The target was a BMC domain-containing protein from Chlorobiales.

Target sequence: MSALGIVETKGFVGALEAANAMLKAGNVELVSKEAIGGGYVAVVVKGEQPAVKHAVEAGAIAAQRAGELISAHMLENPHEHLYRLLSKV

Starting binder sequence: SNSTSVSFFFGGGDAGALTPMRVLISKLNADGYLDDEIKKLRRKYFKEAREEFKKIEKEVKDKEKRREKKAKVAKRIIKEFIEAVEKVLAQ

Backbone model:
């Protein structure tokens, strides 16, 4: 099972910077960008656990510098159904 | 096989502690899976988180210790919520 990384920002600028930094920092795939209401945006990536951890750390730093970081999380060993649901665009 | 494991690296505010739950709910709603059973789970687990965070605010005065305690509570609640939702979706 791959891991999922989630970085949430308030505002689109922080989300773009987070996504860019995540893709540069780790061998991860951007799987969705969720506008979850109220100007909050969540960037979701997938990959192997070490790569996702590195990406989430880099994405959080970039989001904090560029805008308002709300949170950064990693989910390890997500169930296949959850993984597919969160990775749909 | 192992259950889903949660790491929490950064976060501000109570809403940020629960981001994976809010993202999952958003995806379920968009895909038409947000039925009454899932809504009941949403209500239960967000209520539990709110109550636990309120208790921490009342009992813990150090700002950094409050954040650490909220992160631990959030990790547990996120894991339990995801597992409950996965069980419903597997039916």

Every structure and outcome described here came from computer prediction rather than laboratory measurement.

## Round 1: S5K

S5K, in the binder's first strand, was predicted to improve binding. Serine had lain against target E76 and shared a backbone hydrogen bond with it. Lysine kept both interactions and added a salt bridge, so a positive charge within reach of the glutamate probably helped. Binder S7 also gained a hydrogen bond to E76, while binder F9 and F10 picked up contacts with target E57 and I70, respectively. The K5 variant became the working design.

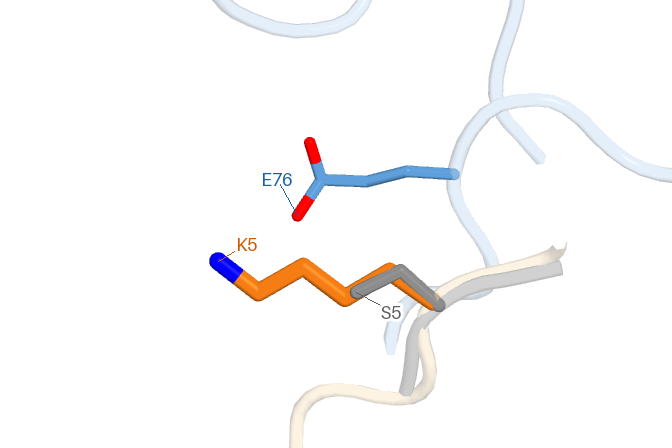
S5K is shown beside target E76, with the old side chain in gray, the new one in orange and the target in blue. These views use one predicted model apiece and draw its polar contacts as dashes; the text goes by what most predictions agree on, which may be fewer bonds.

## Round 2: K5T

With K5T, the design was expected to be a weaker binder. Threonine still touched target E76 and kept the backbone bond, but being short and uncharged, it could not form the salt bridge. The new contacts of binder F9 and F10 disappeared too, as did that between binder S26 and target I36. Like serine, threonine seemed to offer the glutamate less than lysine did, and K5 stayed.

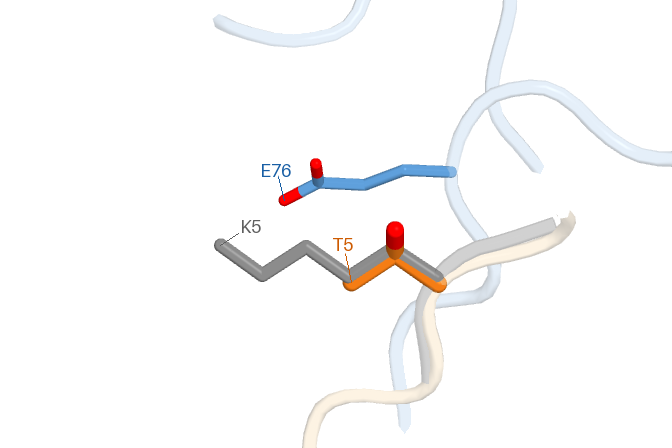
The K5T replacement is drawn with target E76.

## Round 3: P20A

P20A, in the binder's first helix, was predicted to impair binding severely. The proline ring had nestled against I6, H73 and L75 on the target's strands. With alanine, the binder could not be placed reliably on the target, so there were no new contacts to interpret. The ring may have mattered both for covering this largely nonpolar patch and for constraining the helix backbone. P20 was retained.

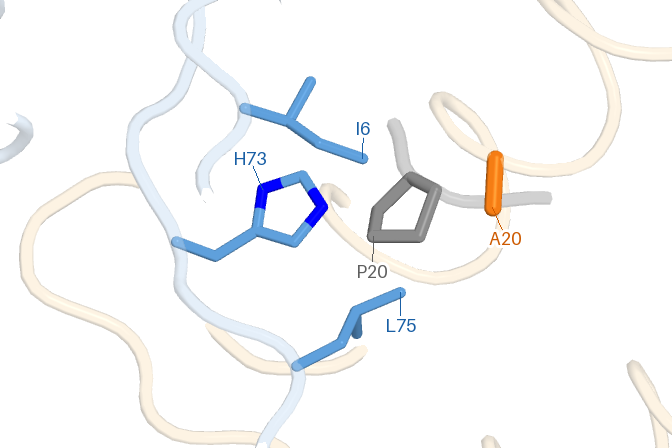
This view of P20A includes target I6, H73 and L75.

## Round 4: F10R

The strand replacement F10R was expected to help. Phenylalanine had rested on target L69 and I70. Arginine gave up I70 but kept L69 and the backbone bond to target A72, and it reached a target helix, touching A60 and hydrogen bonding to Q64. The site plausibly suited a long side chain with a nonpolar stem and a polar tip. Elsewhere, binder D31 came against target L85, and binder A17 lost its backbone bond to target H73. R10 joined K5 in the working design.

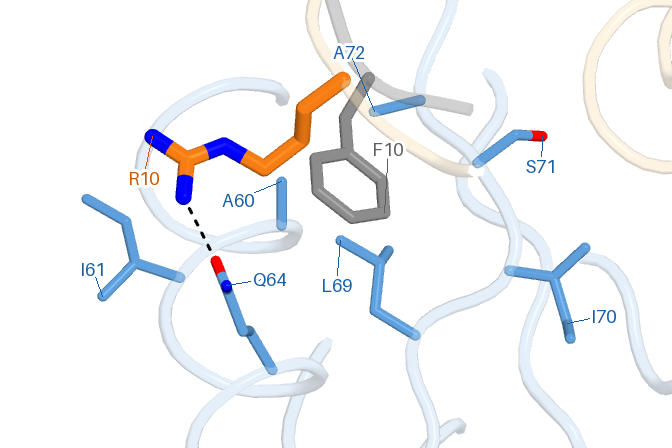
F10R appears among target residues including A60, Q64, L69, I70 and A72.

## Round 5: S7T

S7T left predicted binding essentially unchanged. In the binder's strand, serine and threonine each lay against target M74 and formed a backbone hydrogen bond with it. That bond does not involve the side chain, and the extra methyl group apparently had little to add. The working design kept S7.

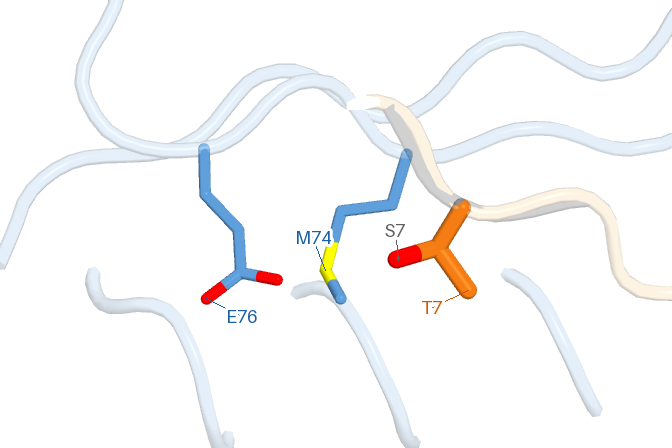
Target M74 and E76 are shown near S7T.

## Round 6: E86Q

E86Q, in the binder's third helix, was expected neither to help nor to hurt. Glutamate had touched target H79, H81 and L82, with hydrogen bonds to H81 and the backbone of L82. Glutamine remained against H79 and L82 but lost H81 and the hydrogen bonds. Those bonds and the negative charge therefore seemed to contribute little. The replacement was not carried forward.

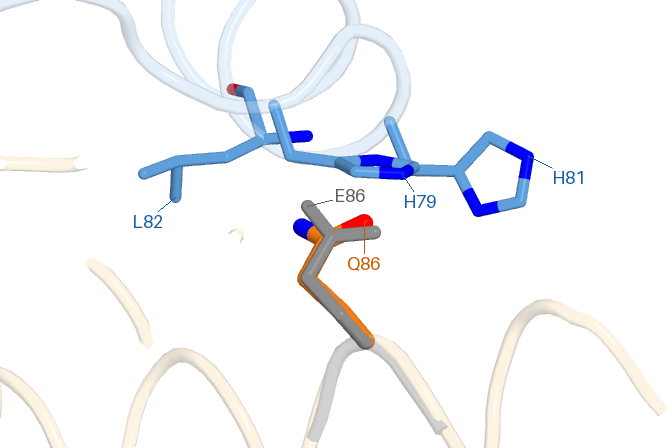
E86Q is pictured with target H79, H81 and L82.

## Round 7: K5R

The K5R variant was predicted to bind about as well as the working design. Arginine preserved the backbone bond and contact with target E76 and formed a salt bridge to it, which lysine lacked in the model of the current working design. Regaining the bridge brought no clear benefit. Taken with serine and threonine, this suggested a preference for a long, basic side chain more than for one fixed ion pair. K5 remained.

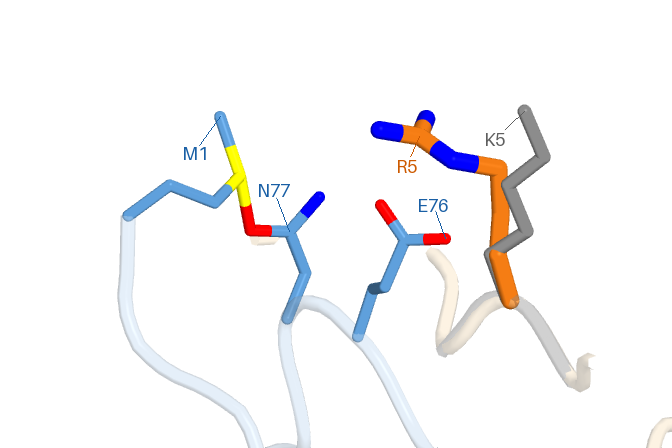
The close-up shows K5R with target M1, E76 and N77.

## Round 8: T4S

T4S, in the loop leading into the binder's strand, was expected to hurt binding considerably. Threonine had fitted against target L75 and P78, whereas serine only grazed the target from E76 to H79. The two side chains differ by a methyl group, which likely supplied the nonpolar contact holding this end of the strand in place. T4 was kept.

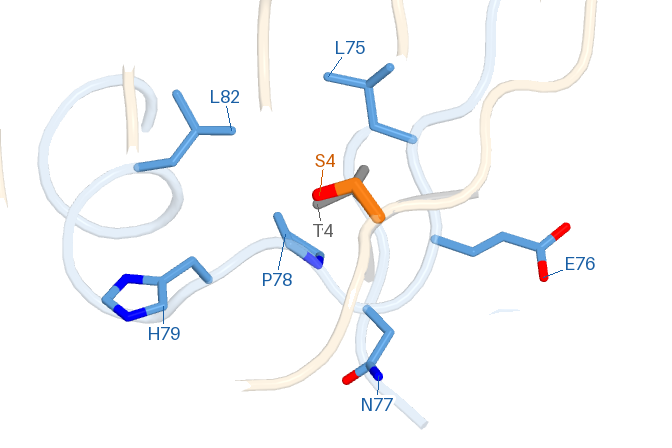
T4S is seen alongside target L75, E76, N77, P78, H79 and L82.

## Round 9: E86S

Predicted binding hardly moved with E86S. The short serine in the binder's third helix touched only target H79, giving up glutamate's contacts and hydrogen bonds with target H81 and L82. As with glutamine, the loss seemed to cost little, suggesting that this position tolerated polar residues of different sizes. The working design still carried E86.

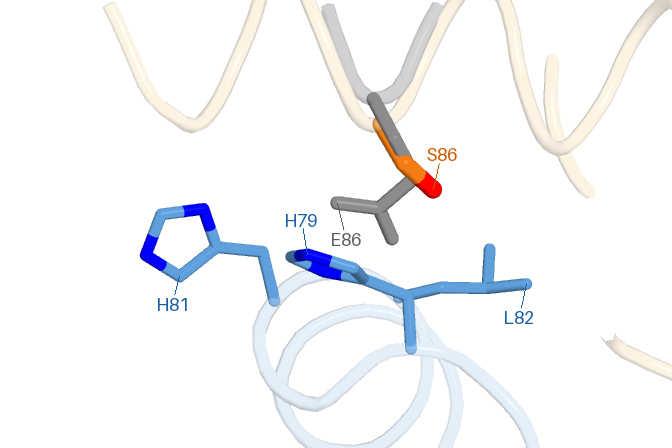
Target H79, H81 and L82 accompany E86S in this view.

## Round 10: A17G

A17G, in the binder's first helix, was predicted to bind much worse. Alanine had only brushed target H73, and glycine actually formed a backbone hydrogen bond to it, so the contacts did not explain the result. One possibility is that glycine's flexibility destabilized the helix just ahead of binder P20. Alanine stayed in place.

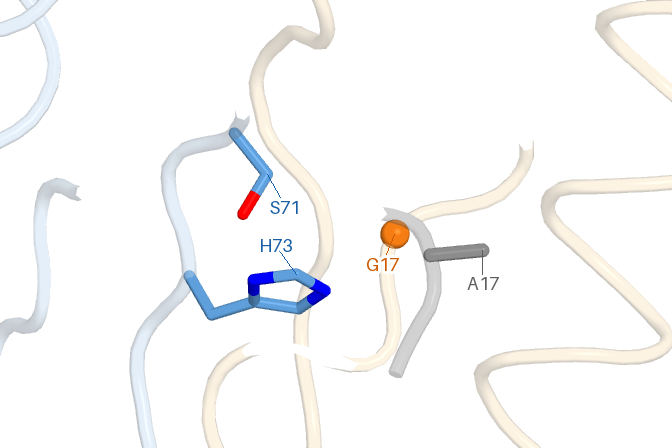
A17G is displayed next to target S71 and H73.

## Round 11: S3V

S3V, near the binder's N-terminus, made no appreciable difference to predicted binding. Serine had made glancing contact with target E76, N77 and H79, and valine was similarly distant from E76 and N77. Binder E86 gained a hydrogen bond to the backbone of target H79, without evident benefit. Unlike the neighbouring T4, this loop position probably lay too far out for added nonpolar bulk to matter. S3 was left as it was.

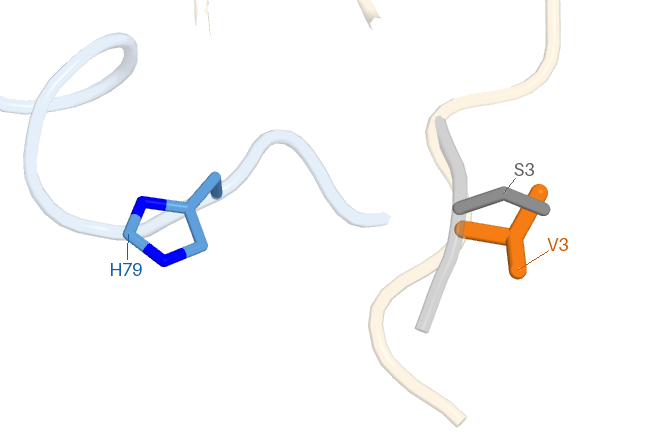
S3V is drawn together with target H79.

## Round 12: V6Y

V6Y, in the binder's strand, was expected to give a far weaker binder. Both valine and tyrosine touched target L75, but with tyrosine present, binder I82 lost its own contact with that leucine. Binder G16 gained a backbone bond to target H73 and binder T19 came against the same histidine, evidently without compensating. The large ring may have crowded the space where the binder's strand and third helix met over L75. Valine was retained.

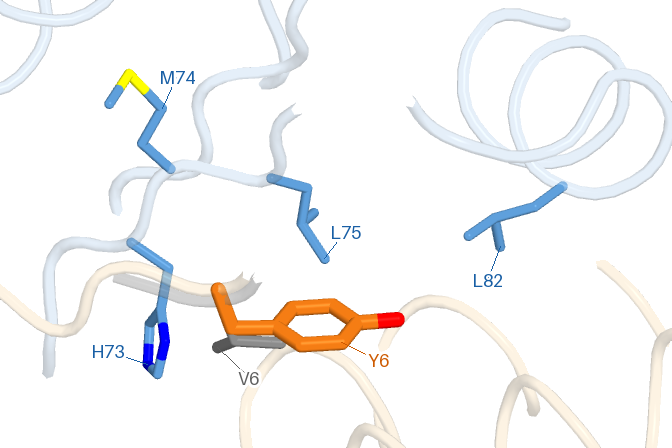
V6Y is shown with target H73, M74, L75 and L82.

## Round 13: F8R

Another strand replacement, F8R, was predicted to impair binding. Like phenylalanine, arginine lay against target H73, and it added a hydrogen bond to the backbone of target I70. Binder S26 and E86 also gained hydrogen bonds, to target E34 and H79, respectively.

However, binder R10 and G12 lost their backbone bonds to target A72 and I70, and binder S7 lost its packing against target M74. This loosening of the strand pairing probably outweighed the gains. The working design kept F8.

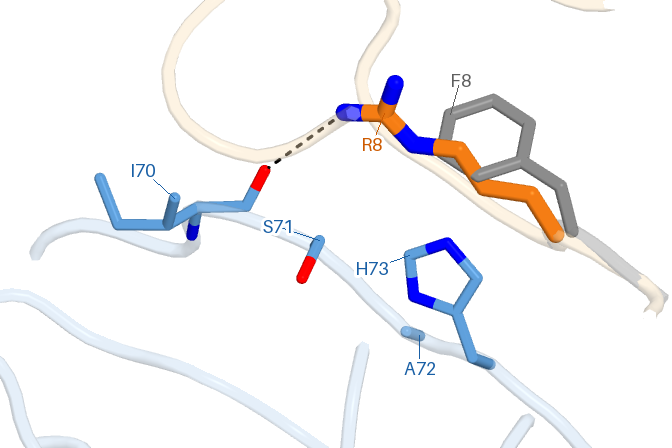
The view of F8R includes target I70, S71, A72 and H73.

## Round 14: P20G

P20G was expected to hurt binding badly. Glycine removed the side chain that had covered target I6, H73 and L75, and once again no dependable binding arrangement emerged. Alanine is a good helix former and glycine a poor one, yet they fared alike, pointing to the loss of proline's ring as the likely cause. P20 remained.

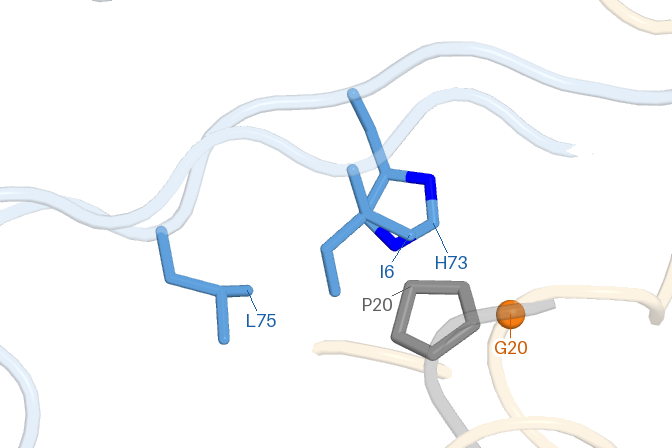
P20G is pictured at target I6, H73 and L75.

## Round 15: R22F

The R22F variant was predicted to bind far worse. From the binder's first helix, arginine had formed a salt bridge with target E8 and touched target I36. Phenylalanine kept only the I36 contact, and binder R10 also drew away from target A60. An aromatic ring cannot balance a carboxylate, so leaving E8 without its charged partner was probably the main cost. R22 was kept.

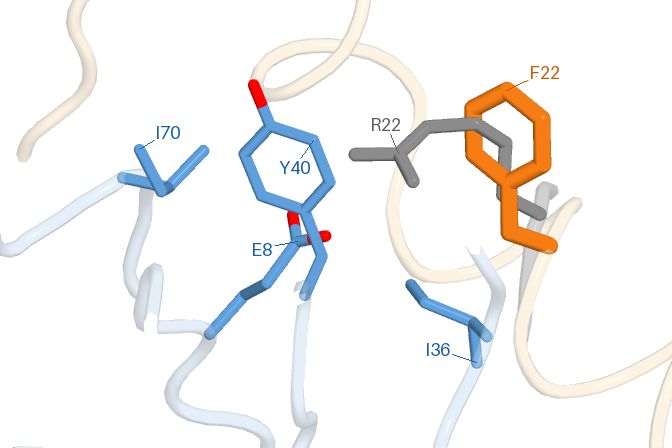
R22F appears with target E8, I36, Y40 and I70.

## Round 16: L24I

L24I, in the binder's first helix, was predicted to improve binding. Leucine had touched L82 and L85 on a target helix. Isoleucine kept L82 and exchanged L85 for target L86, while binder D31 also lost contact with L85. Since the two side chains are equal in size and both nonpolar, the gain presumably came from shape, with the branch nearer the backbone fitting these leucines better. I24 entered the working design.

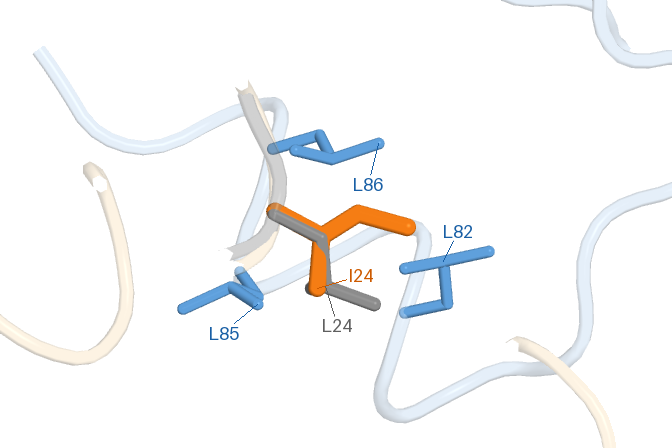
L24I is shown against target L82, L85 and L86.

## The final design

The best design overall combined S5K, F10R and L24I. It was predicted to bind far better than the starting design, and its interface was modelled with confidence.

Final binder sequence: SNSTKVSFFRGGGDAGALTPMRVIISKLNADGYLDDEIKKLRRKYFKEAREEFKKIEKEVKDKEKRREKKAKVAKRIIKEFIEAVEKVLAQ

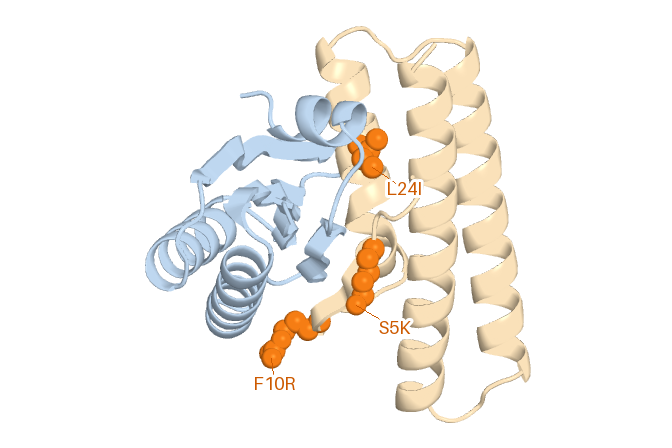
The whole final complex is shown with the target in pale blue, the binder in pale orange and the side chains that differ from the start as orange spheres.

## What the target wants from a binder

The predictions favored a binder strand paired, backbone to backbone, with the target's strand from I70 to E76. Along the binder's strand, they preferred lysine or arginine at position 5 beside target E76, compact valine at 6, phenylalanine at 8 against target H73, and arginine at 10 reaching target Q64. Just before it, binder T4 supplied a methyl group near target L75 and P78.

In the binder's first helix, the models favored alanine at 17, proline at 20 over target I6, H73 and L75, arginine at 22 opposite target E8, and isoleucine at 24 against target L82 and L86. Binder F9 and K27 also made broad contact, though neither was varied. Binder positions 3, 7 and 86 tolerated the replacements tried.

The predictions argued against trimming binder T4, A17 or P20, placing a bulky ring at 6, or removing the positive charge at 5 or 22. They also disfavored gaining a side-chain hydrogen bond at the expense of strand pairing, as arginine did at binder position 8.